# Minibinder variants against NifZ

The target was protein NifZ from Azotobacter chroococcum mcd 1.

Target sequence: MLPQFEYGDEVRLIRNVRNDGTYPGMDTGALLIRRGAVGCVYDVGTYLQDQLIYRVHFLNEGRTVGCREEELILASAPWIPNLFEFRDNVIATRSLAVRGQVLVTRGQLGSIMKVLRDESELGIQYHVHFGDGLVLQVPEQSLVMAETEAAMEVLDEL

Starting binder: QDEVRQLRSREELEDFYRDVARRRFPYPSLRPGDPGFRERRREWNRELREFLRGLGFEVPESFRFR

In silico complex, binder last:
């Protein structure tokens, strides 16, 4: 497998990186680097079943952390900030159907499992888990963050 | 009402499981050969399988996380 990035490349993190307990001086689960931050590739290695892991130094944050290849894009690449991130709780703003059969009703709670950026005509989409192994691919505009004013408006109209 | 797509095929679900696994086990400084690497890998596999099954996914016994 050829690495997409090399030593010296400027890259942007597209997912939040949190401490798994091994970064000294911070609590487990603490945010180390917020998505959108730009860093420089310092080292590249192969780990866990041929996964490429990059050591990236984020100058503004003053940290060097390991990033997977799928967590990075070149700093020069187009970047549109996503509204939701992994594990965010959301509610559907309208009913969601698969081949005409409604599987999720307006106001139903779901959890963000993945951000999908390669949907150029539809904008950002998500894999959303709505319980009992049901995962749907949902456009950003069909979701709002749970427990917000926008979510209360959806629930009040039910 | 929006028409959407459901993840149903074995290939799609297995890719989904691997992506979830990589997110729940963020890259640490550990490398193959570091003390505790094998034990942490086994623990990670067990925890992820339990997590996915708790969400209602039917993770095959033969499925291996990468």
């Amino acid at each position: 497998m050829l690495p997409q990035f090399e030593y010296g490349d400027e890259v942007r993190l597209i997912r939040n990186v949190r401490n798994d307990g091994t970064y000294p001086g911070m609590d487990t689960g603490a945010l180390l680097i917020r998505r959108g931050a730009v860093g420089c590739v310092y080292d590249v290695g192969t780990y866990l079943q041929d996964q490429l892991i990059y050591r990236v130094h984020f100058l503004n944050e003053g940290r060097t952390v390991g990033c997977r290849e799928e967590e990075l894009i070149l700093a020069s690449a187009p970047w549109i900030p996503n509204l939701f991130e992994f594990r965010d709780n959301v509610i559907a703003t309208r009913s969601l159907a698969v081949r005409g059969q409604v599987l999720v009703t307006r106001g139903q709670l779901g959890s963000i499992m993945k951000v999908l950026r390669d949907e150029s005509e539809l904008g950002i989409q998500y894999h959303v888990h709505f319980g009992d192994g049901l995962v749907l691919q949902v456009p950003e505009q069909s979701l709002v963050m749970a427990e917000t004013e926008a979510a209360m408006e959806v629930l009040d109209e039910l | 009402q929006d028409e959407v797509r459901q993840l149903r095929s074995r290939e799609e679900l297995e890719d989904f499981y691997r992506d979830v696994a990589r997110r729940r086990f963020p890259y640490p400084s550990l490398r193959p050969g570091d003390p505790g690497f094998r034990e942490r890998r086994r623990e990670w596999n067990r925890e992820l399988r339990e997590f996915l099954r708790g969400l209602g996914f039917e993770v095959p016994e033969s499925f291996r996380f990468r």

Every structure and binding outcome described here was computed, not measured.

Step 1. R40Y/R41M made no real difference to predicted binding. Neither arginine, both in the binder's second helix, had held a steady contact with the target. Tyr40 found none either, and Met41 only grazed target Leu48. The starting design remained the reference.

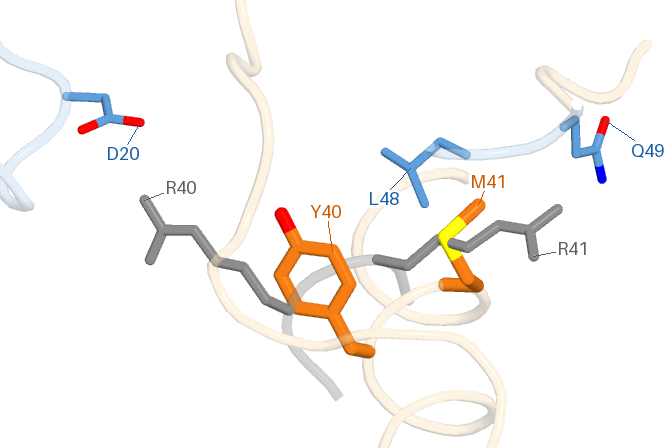
R40Y/R41M near target Asp20, Leu48 and Gln49, with old side chains in gray, new ones in orange and target residues in blue. In every panel, a dashed line is a polar contact in that particular model; the description keeps to bonds found in a majority of the models.

Step 2. After E3M/R31N, the predicted affinity was far lower. Binder Glu3 had lain against target Val98 and Arg99 and hydrogen-bonded to the backbone of Arg99 and Gly100, while binder Arg31, in the loop between the helices, had rested on target Tyr47. The variant could not be placed reliably, and either edit could have been responsible.

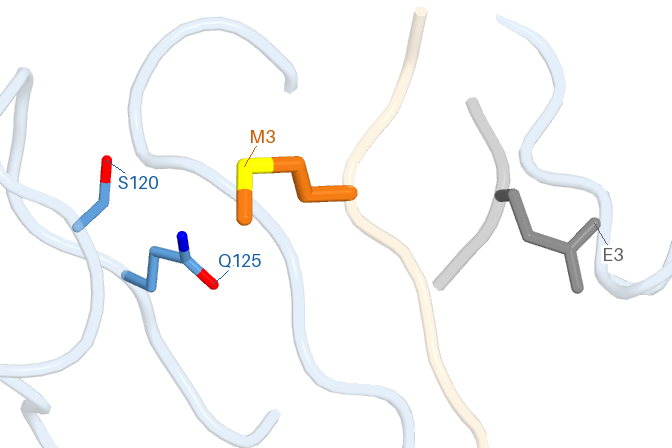
E3M, with the old binder laid onto the new pose and target Ser120 and Gln125 drawn.

Step 3. With G56K, modelled binding was far worse than that of the reference. Binder Gly56 sat just past the second helix, brushing target Asp132 and Gly133, and with lysine there no convincing complex emerged. This turn may need glycine's backbone freedom, or may simply lack room for a long side chain.

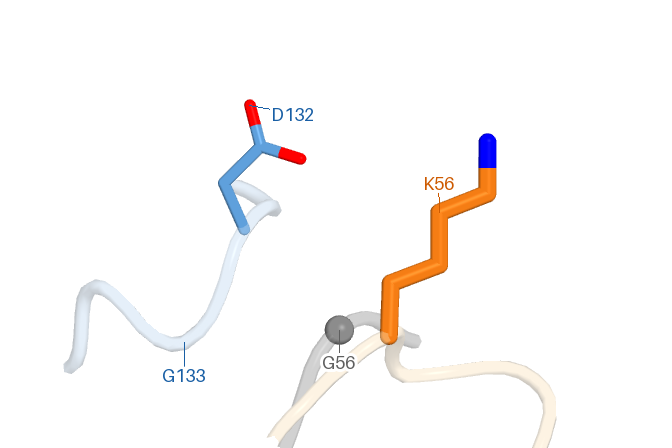
G56K beside target Asp132 and Gly133.

Step 4. The binder with R41M alone was predicted to outbind the reference, and took its place. Met41 again made only glancing contact with target Leu48, where arginine had made nothing steady, so the contacts hardly explained the gain. The comparison with step 1 suggested that R40Y had cancelled the benefit there.

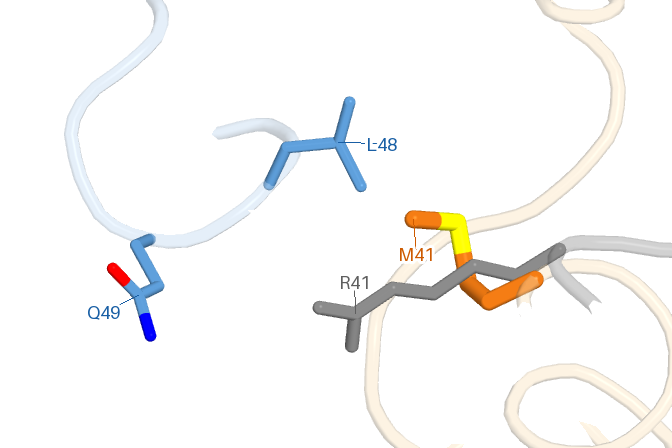
R41M with target Leu48 and Gln49.

Step 5. In silico, R23N probably lowered affinity, and it was not kept. Arg23, in the binder's first helix, had leaned on target Phe86 and Arg15 despite sharing the latter's charge. Asn23 kept the Phe86 contact and hydrogen-bonded to Arg15 instead. Relief from repulsion may have been offset by lost packing.

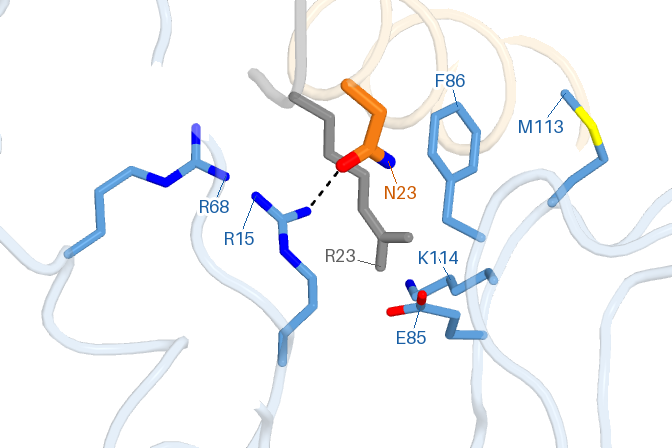
R23N among target Arg15, Glu85, Phe86 and Met113.

Step 6. D2Y/R22Y was expected to weaken binding. Binder Tyr2 lay against target Arg94 and Pro139 and kept the backbone hydrogen bonds, but lost aspartate's salt bridge to Arg94 and hydrogen bond to Ser142. Binder Arg22 had touched target Gln51 and Arg68 and paired with Glu70, whereas Tyr22 had no steady partner. The pose also shifted, and I could not assign the loss to either edit alone.

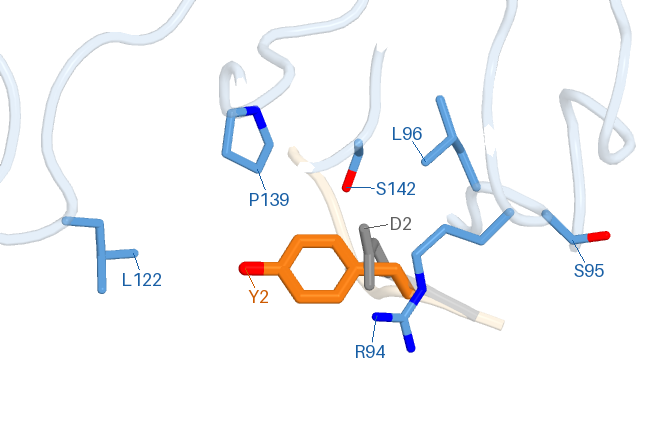
D2Y with target Arg94, Ser95, Pro139 and Ser142.

Step 7. W44R made predicted binding stronger and joined R41M in the reference. Neither tryptophan nor arginine at this second-helix position held a steady target contact, but binder Arg66 gained a salt bridge to target Asp50. The effect was presumably indirect, perhaps a change in how the binder's C-terminal tail settled.

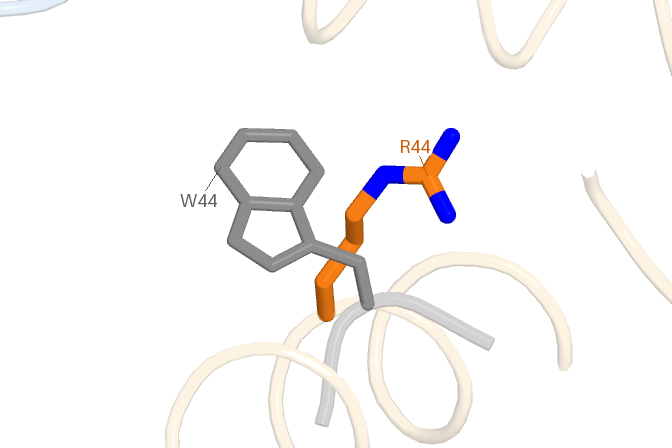
W44R, with no target residue close enough to be drawn.

Step 8. After D2L/R22D, the computed affinity was about the same, and the reference stood. Binder Leu2 kept its backbone hydrogen bonds and traded aspartate's polar contacts for added packing against target Leu96 and Pro139. Binder Asp22 reversed arginine's electrostatics, pairing with target Arg68 while facing the like charge of Glu70. The binder's Arg66 also lost its salt bridge. Gains and losses may have balanced.

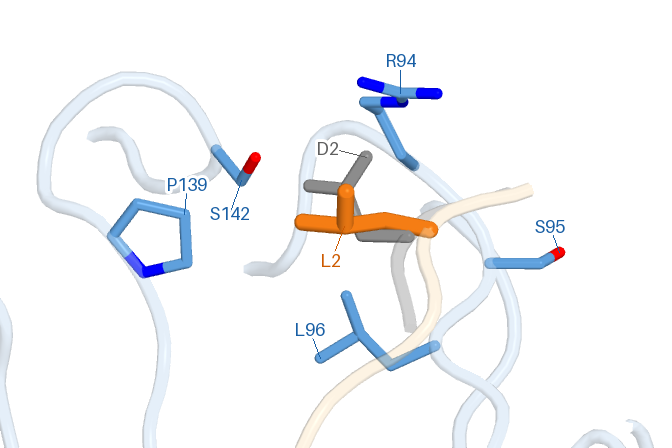
D2L with target Arg94, Leu96, Pro139 and Ser142.

Step 9. With R23N, now on the background containing W44R, predicted binding was on par with that of the reference. Binder Asn23 kept target Phe86 but no longer engaged Arg15, while binder Arg24, Phe25 and Pro26 picked up contacts with target Phe86, Asp20 and Val17, respectively. Those neighbours may have compensated, but the edit was not carried forward.

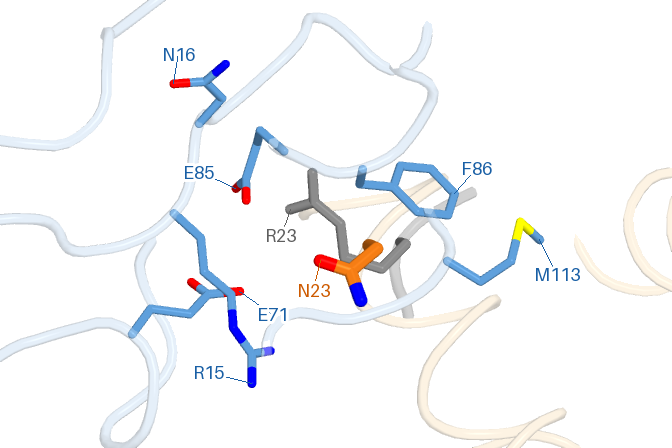
R23N near target Arg15, Asn16, Glu85 and Phe86.

Step 10. The binder with R23Y matched the reference in the predictions and was set aside. Its Tyr23 lay against target Arg15, Phe86 and Lys114 and hydrogen-bonded to the backbone of Val115. Removing the repulsion and adding contacts looked attractive, yet this position seemed fairly indifferent to the exchange.

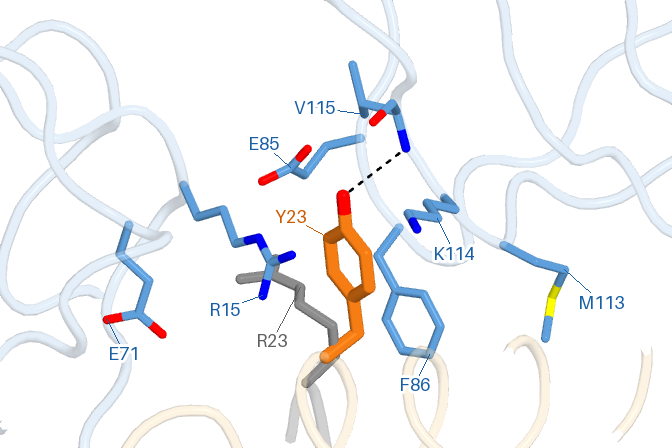
R23Y among target Arg15, Phe86, Lys114 and Val115.

Step 11. In silico, D2K/Q6W lowered affinity sharply, leaving no trustworthy binding mode. Lysine put a positive charge where binder Asp2 had paired with target Arg94. Tryptophan added bulk where binder Gln6 had fitted against target Val98, Leu134 and Leu136. Repulsion and crowding were both plausible, but the step did not separate them.

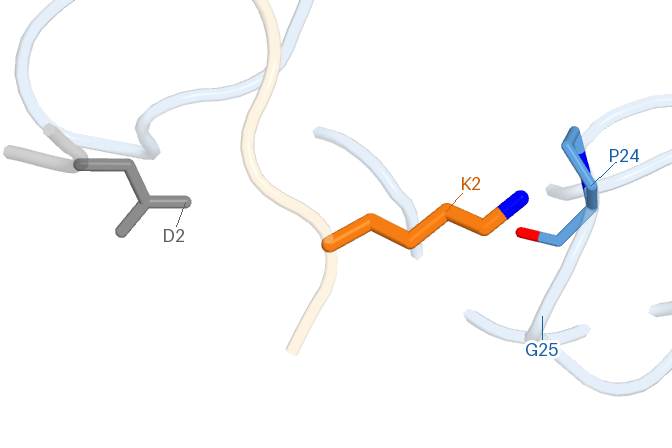
D2K, with the old binder laid onto the new pose and target Pro24 and Gly25 drawn.

Step 12. L55S was expected to weaken binding greatly. Leu55, at the end of the binder's second helix, had rested on target His129 and made backbone hydrogen bonds with His129, Asp132 and Gly133. The serine variant had no dependable pose. Since serine could in principle make the same backbone bonds, I inferred that leucine's nonpolar bulk held this segment in position.

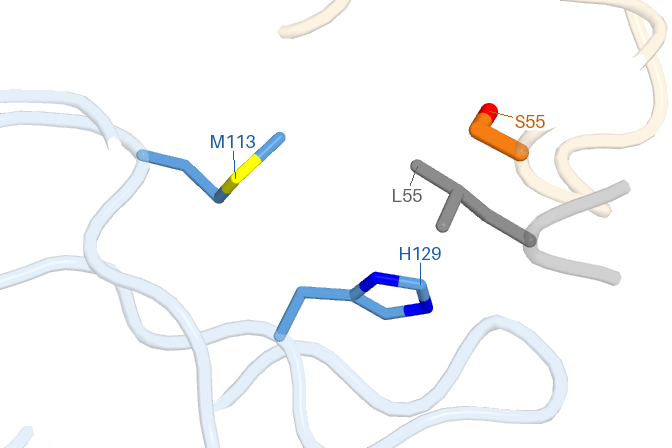
L55S with target Met113 and His129.

Step 13. V4E made predicted binding far weaker. Val4, in the binder's N-terminal stretch, had nestled against target Leu96 and Leu136 while its backbone paired with Ala97. With glutamate, the binder's placement became uncertain, probably because a carboxylate is costly to bury between two leucines.

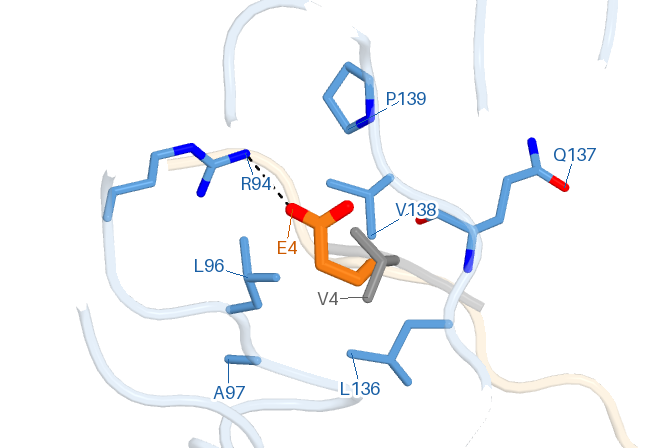
V4E among target Leu96, Ala97, Leu136 and Gln137.

Step 14. After Y27R, the modelled affinity was about the same, so the reference was unchanged. Tyr27, in the binder's central loop, had lain on target Ile53 and Gly66. Arg27 instead touched target Val17, hydrogen-bonded to the Gly66 backbone and formed a salt bridge with Glu71. The polar contacts apparently did no more than replace the aromatic packing.

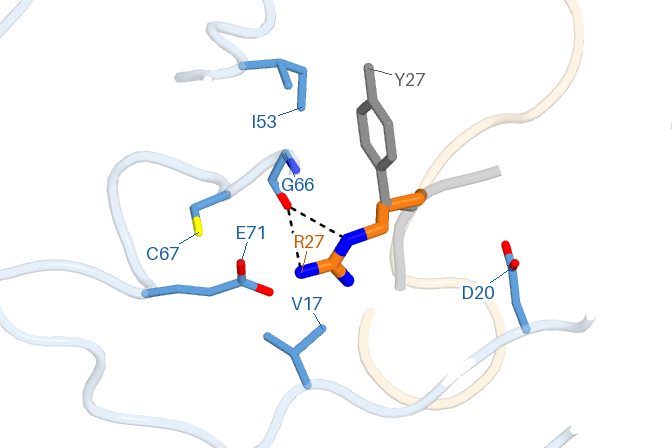
Y27R with target Val17, Ile53, Gly66 and Glu71.

Step 15. With R22H/Y27R, predicted binding was better than that of the reference, and both edits were kept. Binder His22 still lay against target Arg68, giving up the Glu70 salt bridge but avoiding two adjacent positive charges. Binder Arg27 again engaged target Gly66 and Glu71, and now touched Val65. Because Y27R alone had been neutral, the largely uncharged histidine seemed to make the difference, at least alongside Arg27.

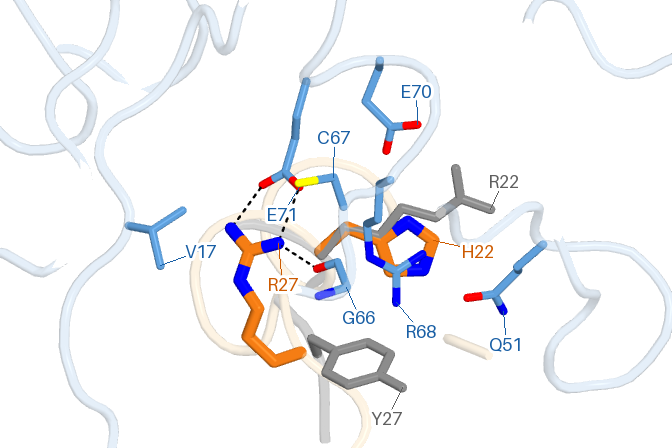
R22H/Y27R with target Gly66, Arg68, Glu70 and Glu71.

Step 16. The binder with R27Q was predicted to match the new reference, and did not replace it. Its Gln27 lost the salt bridge to target Glu71, kept the hydrogen bond to the Gly66 backbone and added one from its own backbone to target Asp20. A positive charge therefore seemed dispensable here.

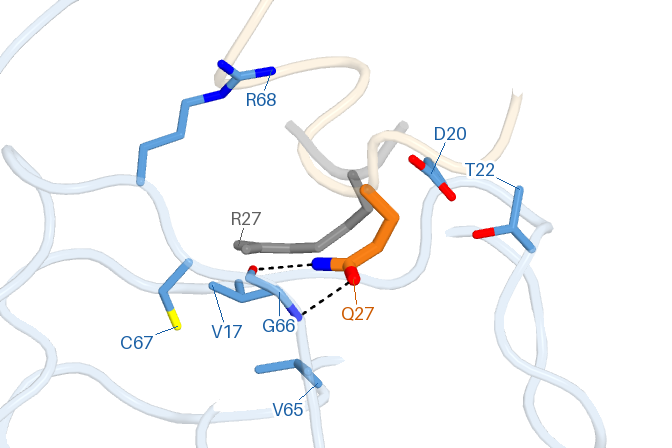
R27Q with target Asp20, Val65, Gly66 and Arg68.

The best design was that of step 15, which carried R22H/Y27R/R41M/W44R and was predicted to bind far better than the start, with a confidently modelled interface.

Final binder: QDEVRQLRSREELEDFYRDVAHRRFPRPSLRPGDPGFRERMRERNRELREFLRGLGFEVPESFRFR

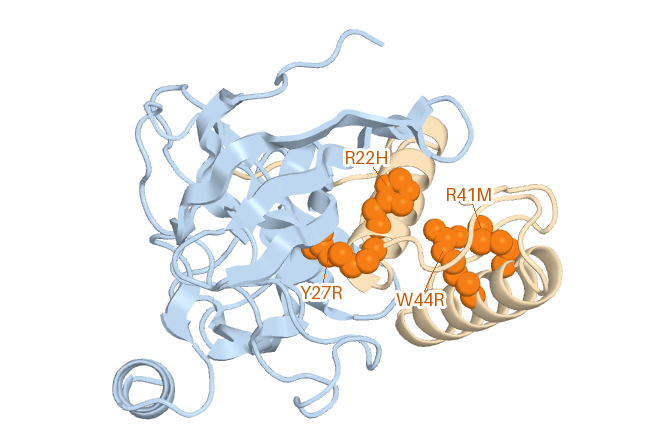
The whole final complex, with the target in pale blue, the binder in pale orange and side chains that differ from the start as orange spheres.

The predictions favored a binder whose extended N-terminus paired backbone to backbone with target Ser95, Ala97, Val135 and Gln137, with a compact nonpolar side chain at binder position 4. They also favored keeping binder Leu55 and Gly56 against the target's His129 to Gly133 segment. Binder Leu7, Phe16, Phe51 and Phe57 added hydrophobic packing around target Met113 and Val135, although none was varied. The edits to avoid were glutamate at 4, serine at 55 and lysine at 56. Glu3, Gln6 and Arg31 were safest left alone and position 2 safest without a positive charge, though that evidence came only from paired edits.

Elsewhere on the binder, the predictions preferred histidine at 22, beside target Arg68, together with arginine or glutamine at 27 to hydrogen-bond to target Gly66. Position 23 accepted arginine or tyrosine against target Phe86, and asparagine less reliably. Binder Met41 and Arg44 were favored despite little or no direct contact, whereas a new salt bridge alone was no assurance of better predicted binding.